The surface this nanobody covers on its target, a HicB-like antitoxin domain-containing protein from Cyanophyceae, has two parts. A helix presents hydrophobic Val46, Leu49 and Leu50 beside charged Glu52, Asp53 and Arg57, while a neighboring loop and strand supply Tyr28, Ala29 and His30. All structures here are computed, so every effect on binding is a prediction, not a measurement.

Target sequence: MNCQYSILIQWSNEDQKYIVSLPEFGPYAHTHGNSYEEALKNGQEVLELLIEDYQARNKPLPKPSNLKVTVEV

Starting nanobody: EVQLVESGGGLVQPGGSLRLSCAASGRTFAVYSMAWFRQAPGQEREFVAGIEALSGRTLYADSVRGRFTNSRDNSKNTLYLQMNSLRAEDTAVYYCAARSITDNYLSTSEEDFDYWGQGTLVTVSS

In silico complex, binder last:
Amino acid sequence: MNCQYSILIQWSNEDQKYIVSLPEFGPYAHTHGNSYEEALKNGQEVLELLIEDYQARNKPLPKPSNLKVTVEV
Amino acid sequence: EVQLVESGGGLVQPGGSLRLSCAASGRTFAVYSMAWFRQAPGQEREFVAGIEALSGRTLYADSVRGRFTNSRDNSKNTLYLQMNSLRAEDTAVYYCAARSITDNYLSTSEEDFDYWGQGTLVTVSS
């Protein structure tokens, strides 16, 4: 799967968990984890399901966010 | 594409219980918010219970809170409605409905749901 989508992981003091956001797929596509590793894995799983769902519905995939940052090498 | 098929309806006495099932097709069931609606004869379709995709947040109509429990099993692609302490006013055709989480949060409005089952009849009578 050619995925260049964002996965944002943020700590939530209220939930005492890492909250995972998939911003290209809207404000409600969230999951969570008890560690960075669990959160990332859960986020990747949800992302794959969302891509599969869009394709099954013949819905155009969201355009990946284009981050314009110059990295000095 | 999601297809929904309800089952478990039937005739039951007041105070009795029924468990409704909604079998969903499609590999992406887990990213769909699910709800039960019902329609009594001569009435508009009304929200009964819902479960938001991913979060698992639940919402119940006031008339069923404490008596009905909505649950889902993503490994079986199935939504359940456990109905306890049934009353005559619970008599209706019960519909399963689905909405992708990317389209919005869980809603109580029928026009916000894209996929519907055929319905299953629940009759509560002596």
């Amino acid at each position: 799967m050619n995925c260049q989508y964002s996965i944002l992981i943020q700590w939530s003091n209220e939930d005492q968990k890492y909250i995972v956001s998939l911003p290209e797929f809207g404000p409600y596509a969230h999951t969570h984890g008890n560690s960075y590793e669990e959160a990332l894995k859960n986020g990747q799983e949800v992302l794959e399901l969302l891509i599969e769902d869009y394709q099954a519905r013949n819905k155009p995939l969201p355009k990946p966010s284009n981050l314009k940052v110059t990295v000095e090498v | 594409e999601v297809q929904l098929v309800e089952s478990g309806g039937g005739l039951v006495q007041p105070g009795g219980s029924l468990r409704l099932s909604c079998a969903a097709s499609g590999r992406t069931f887990a990213v769909y918010s699910m709800a039960w609606f019902r329609q009594a004869p001569g009435q508009e379709r009304e929200f009964v219970a819902g479960i938001e995709a991913l979060s698992g947040r639940t919402l119940y109509a006031d008339s069923v809170r404490g008596r009905f429990t909505n649950s889902r099993d993503n490994s079986k692609n199935t939504l359940y409605l456990q109905m306890n302490s049934l009353r005559a006013e619970d008599t209706a055709v019960y519909y399963c409905a689905a909405r992708s989480i990317t389209d919005n949060y869980l809603s109580t409005s029928e026009e916000d749901f894209d996929y519907w089952g055929q319905g299953t009849l629940v009759t509560v009578s002596s």

Numbering is sequential along each chain, not by an antibody scheme. Mutations are always in the binder, and each candidate is compared with the parent sequence, the best design so far.

In silico, L54I/S100N should lower affinity for the target. Binder Leu54, in CDR2, rests on target Ala29 and Val46, while Ser100, in CDR3, grazes target Asp53 and Arg57. The candidate has no reliable pose, so we cannot tell whether the shifted branch or the larger amide is responsible.

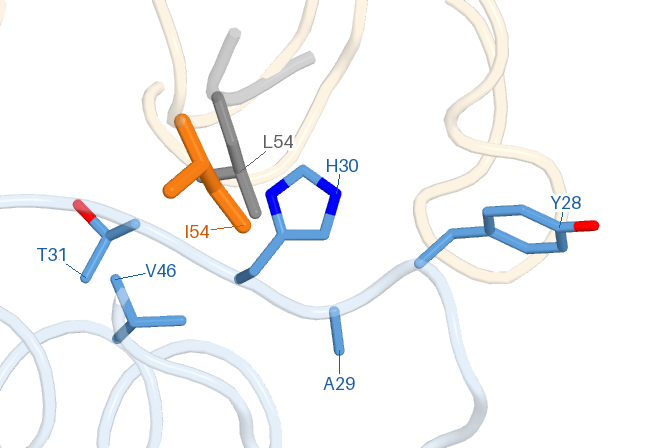
L54I near target Ala29 and Val46, with the old side chain gray, the new one orange and target residues blue. In every panel, a dashed line is a polar contact in that particular model; some don't hold up in repeat predictions, and the text doesn't count them.

The predicted binding verdict on Y32D/D103E: worsened. Binder Tyr32, in CDR1, hydrogen-bonds to target Asp53 and Arg57, and Asp103, in CDR3, forms a salt bridge with target Lys59. No dependable complex emerges, but an aspartate beside target Asp53 could be repelled, and glutamate lengthens the salt-bridging side chain.

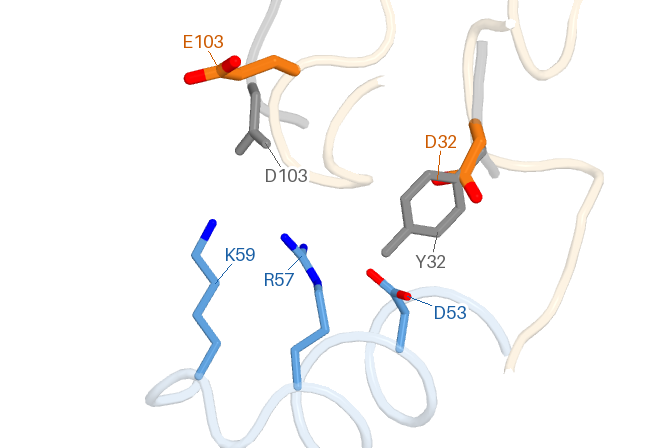
Y32D/D103E laid onto the parent's pose, with target Asp53, Arg57 and Lys59.

Should V31I/T102S be made, recognition of the target is expected to improve. Binder Ile31 meets target Leu49, Leu50 and Asp53 as valine did, perhaps filling the space better. Binder Ser102 gives up threonine's packing on target Phe25 and Leu50, keeps Tyr54 and hydrogen-bonds to Arg57. Binder Ser100 gains hydrogen bonds to target Asp53 and Arg57, while binder Thr28, Tyr32 and Asn104 each lose one. Both mutations enter the parent sequence.

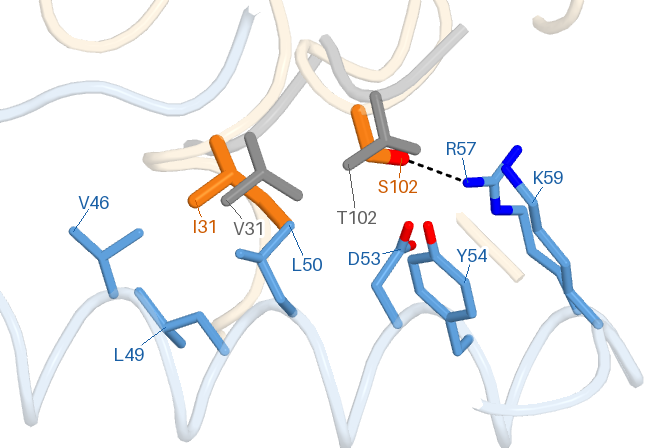
V31I/T102S with target Leu49, Leu50, Asp53, Tyr54 and Arg57.

The Y32K/L54H variant shows much poorer predicted binding. Lysine might seem suited to target Asp53, but it lacks the ring that binder Tyr32 lays against it. Histidine brings polarity to the binder's contact with target Val46. Without a trustworthy pose, both explanations remain conjecture.

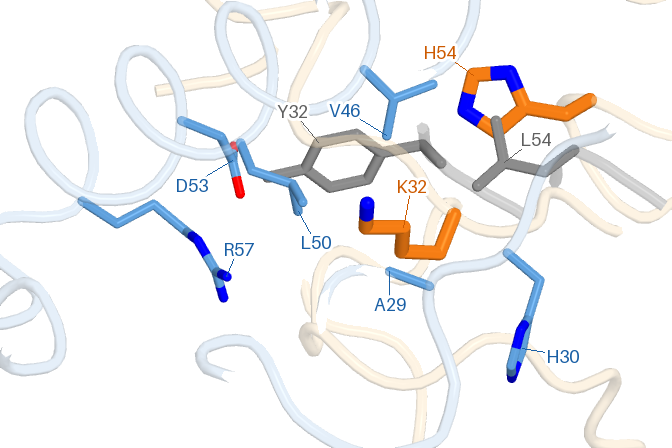
Y32K/L54H laid onto the parent's pose, with target Ala29, His30, Val46 and Asp53.

In silico, I31V/Y105L should sharply lower affinity. Binder Tyr105, in CDR3, lies against target Tyr28 and hydrogen-bonds to the backbone of target Pro27, a bond leucine's side chain cannot make. Valine also withdraws a carbon from the helix contact, and the docking becomes uncertain.

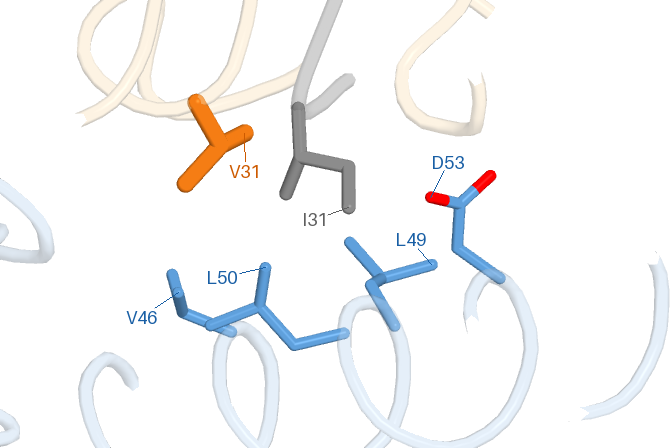
I31V with target Val46, Leu49, Leu50 and Asp53.

The computed verdict on Y32A/L54A: greatly worsened. Two binder side chains shrink to methyl groups, one that met target Asp53 and one that met target Ala29, His30 and Val46. Lost surface plausibly explains why no convincing complex forms.

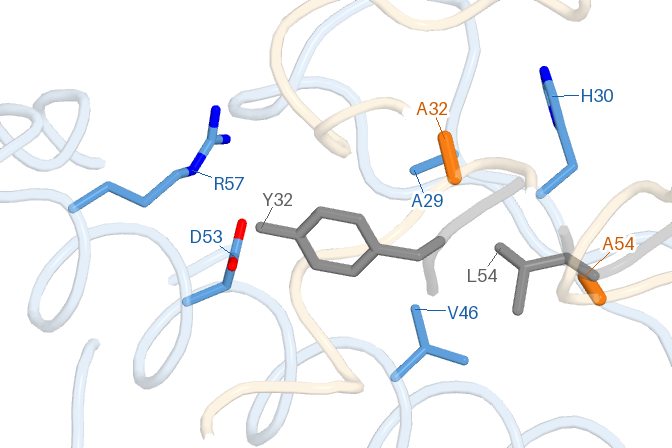
Y32A/L54A laid onto the parent's pose, with target Ala29, His30, Val46 and Asp53.

Should Y32H/Y115F be made, recognition is predicted to deteriorate markedly. Histidine is aromatic and polar, but may be too short to reproduce binder Tyr32's bond to target Asp53. Binder Tyr115, which only brushes target Arg57, loses its hydroxyl. The model offers no firm placement to check either effect.

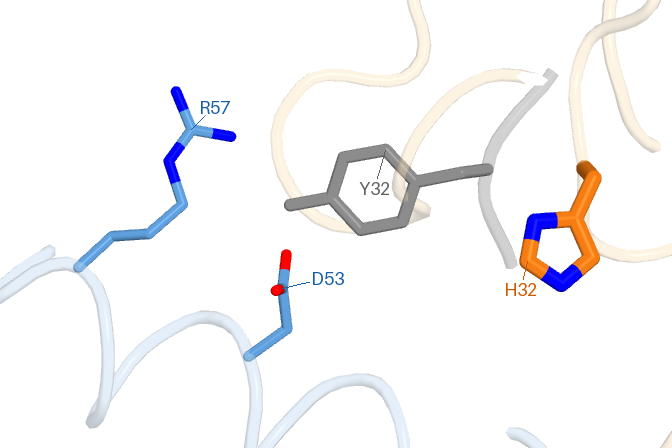
Y32H with target Asp53 and Arg57.

The A30S/Y105F variant shows far poorer modeled binding, with its pose unresolved. Binder Ala30, in CDR1, has only a glancing contact with target Leu49, and serine makes it polar. Phenylalanine retains binder Tyr105's ring but removes the hydroxyl available to the backbone of target Pro27.

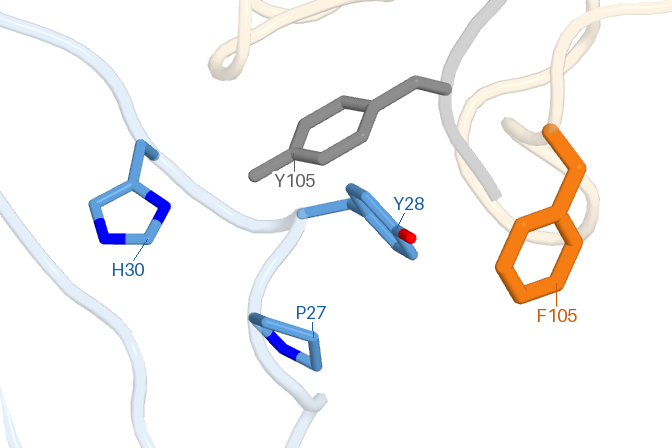
Y105F with target Pro27, Tyr28 and His30.

In silico, R27H/Y115M should lower affinity substantially. Binder Arg27, in CDR1, forms a salt bridge with target Glu52, which a shorter, mostly neutral histidine is unlikely to sustain. Methionine also replaces the ring near target Arg57, and no credible pose remains.

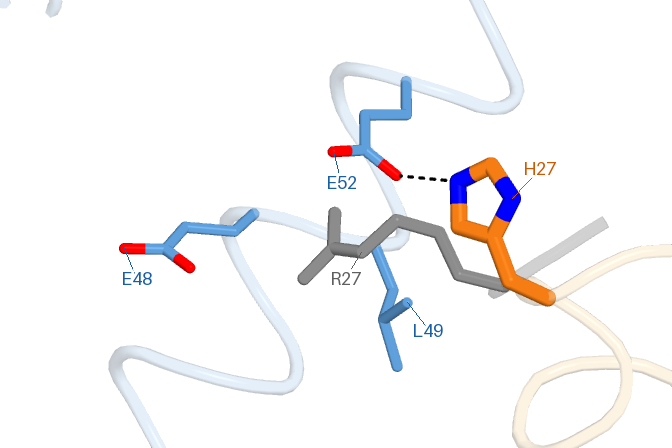
R27H with target Glu48, Leu49 and Glu52.

The predicted verdict on Y32M/S100G: much worsened. Both binder hydroxyls disappear, Tyr32's bonded to target Asp53 and Ser100's to target Asp53 and Arg57. The model cannot settle on a complex, perhaps because these charges lose polar partners.

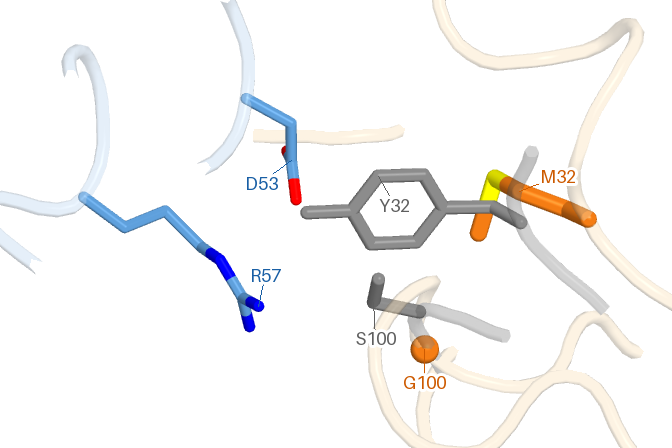
Y32M/S100G with target Asp53 and Arg57.

Should L54V/I101V be made, recognition is expected to deteriorate greatly. Binder Leu54 reaches target Ala29, His30 and Val46, and Ile101, in CDR3, reaches target Tyr28 and Ala29. Valines stay hydrophobic but may fall short, though the pose is too uncertain to show gaps.

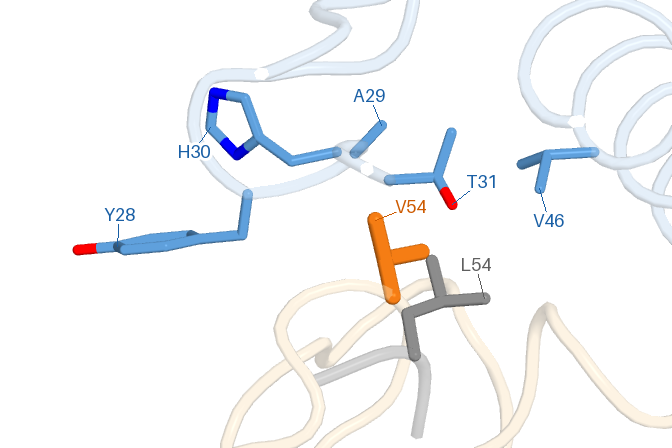
L54V with target Ala29, His30 and Val46.

The L54P/S102Y variant shows much poorer computed binding and cannot be placed reliably. Proline constrains the CDR2 backbone, while tyrosine may crowd the spot where binder Ser102 meets target Tyr54 and Arg57.

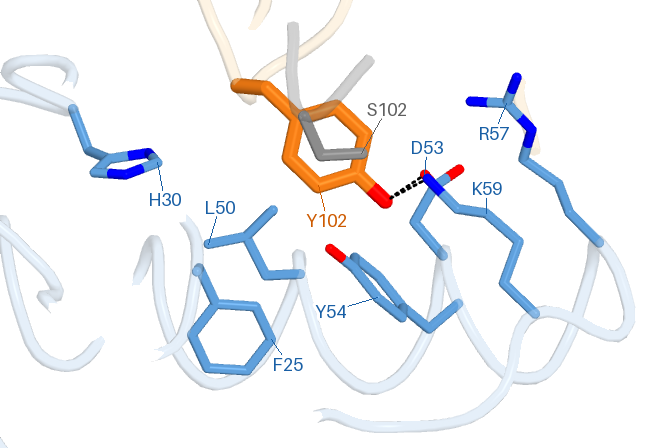
S102Y with target Leu50, Tyr54 and Arg57.

In silico, R99V/Y105R should raise affinity considerably. Binder position 99, in CDR3, has no persistent target contact before or after. Binder Arg105 still lies against target Tyr28, as suits a flat, cationic group beside an aromatic ring, but loses the bond to target Pro27, so that bond is not essential. Binder Thr28 and Tyr32 regain hydrogen bonds to target Asp53 and Arg57 respectively, while Ser100 loses its bonds to both. These contacts do not explain the size of the gain or apportion it. Both mutations join the parent sequence.

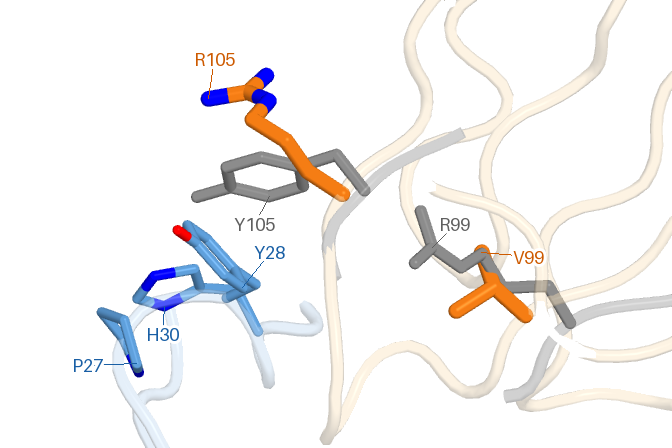
R99V/Y105R with target Pro27, Tyr28 and His30.

The modeled verdict on R27M/I101Y: greatly worsened. Binder Met27 abandons the salt bridge to target Glu52 and merely skims target Asp53 and Ala56. Binder Tyr101 shifts from target Tyr28 and Ala29 to Ala29 and His30, and binder Leu54 loses its contact with that histidine. The missing charge pair and the bulkier ring may both contribute.

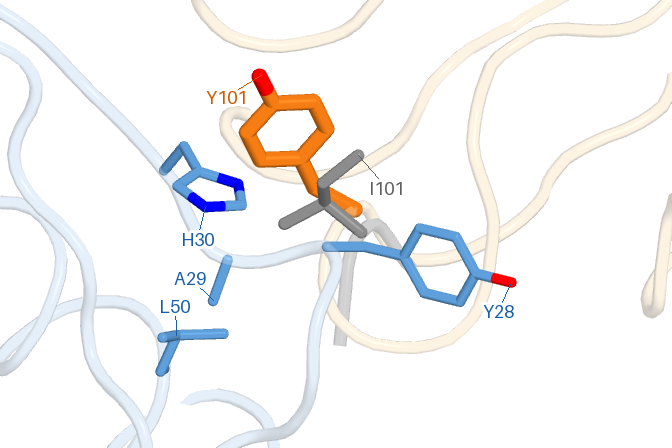
I101Y with target Tyr28, Ala29, His30 and Leu50.

Should L54I/S107T be made, recognition is predicted to improve. Binder Ile54 keeps target Val46 and trades target His30 for Thr31. Position 107, in CDR3, stays clear of lasting contact. Binder Ser102 picks up its bond to target Arg57 again, while Ile101 leaves target Tyr28. L54I also appeared in the first candidate, so its partner mutation or background evidently matters. Both mutations are carried forward.

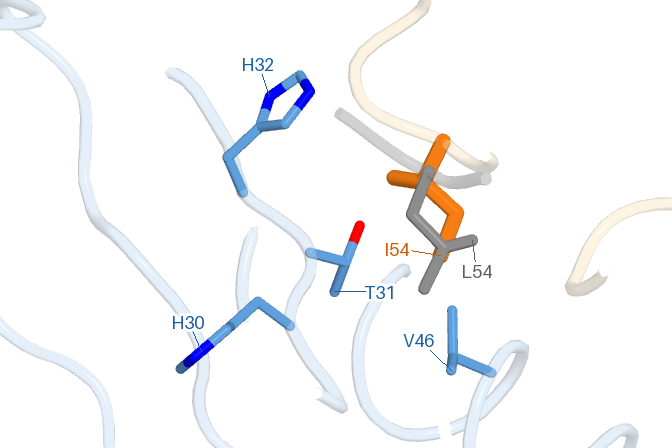
L54I with target His30, Thr31, His32 and Val46.

The Y32N/R105F variant shows far poorer predicted binding. Asparagine can hydrogen-bond but lacks binder Tyr32's reach toward target Asp53, and phenylalanine removes the charge beside target Tyr28. No well-defined pose is available to separate the two.

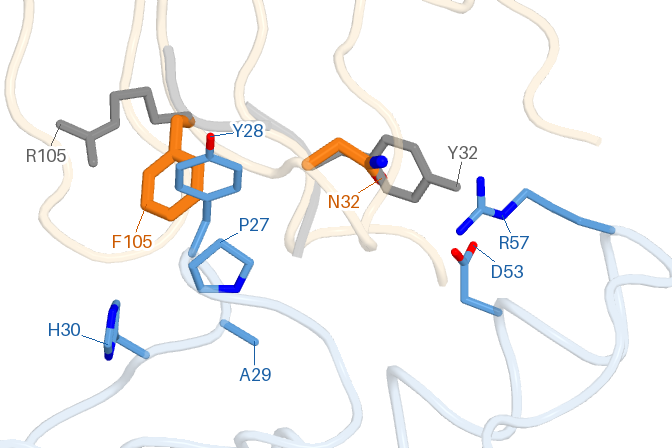
Y32N/R105F laid onto the parent's pose, with target Tyr28, Asp53 and Arg57.

The best design overall carries V31I/L54I/R99V/T102S/Y105R/S107T. It has a confidently modeled interface and is predicted to bind far better than the start.

Final nanobody: EVQLVESGGGLVQPGGSLRLSCAASGRTFAIYSMAWFRQAPGQEREFVAGIEAISGRTLYADSVRGRFTNSRDNSKNTLYLQMNSLRAEDTAVYYCAAVSISDNRLTTSEEDFDYWGQGTLVTVSS

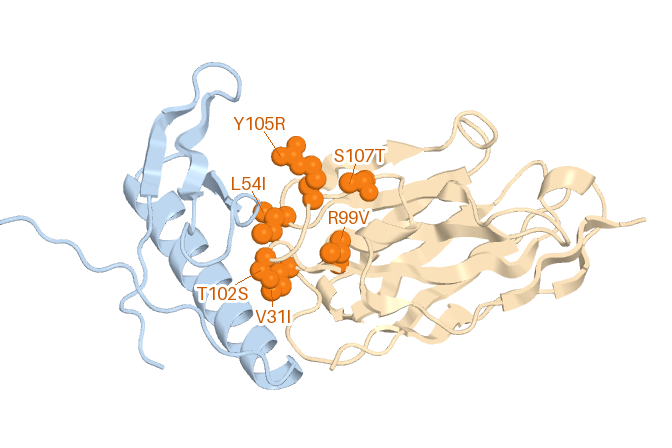
The final complex, with the target pale blue, the binder pale orange and side chains that differ from the start as orange spheres.

What does this target want? Mutations came in pairs, so single-position preferences are inferences. The predictions favor branched hydrophobic side chains on its nonpolar patch: binder Ile31 on target Leu49 and Leu50, Ile54 on target Thr31 and Val46, and Ile101 on target Ala29 and Leu50. Around these they favor complementary polar groups: binder Arg27 for target Glu52, Thr28 and Tyr32 for target Asp53, a small Ser102 for target Arg57, and Asp103 for target Arg57 and Lys59. Against target Tyr28 they favor binder Arg105, in company with Val99.

The predictions disfavor every candidate that replaces binder Tyr32 or Arg27, shortens the side chains at 31, 54 or 101, puts histidine or proline at 54, puts tyrosine at 101 or 102, or leaves leucine or phenylalanine at 105.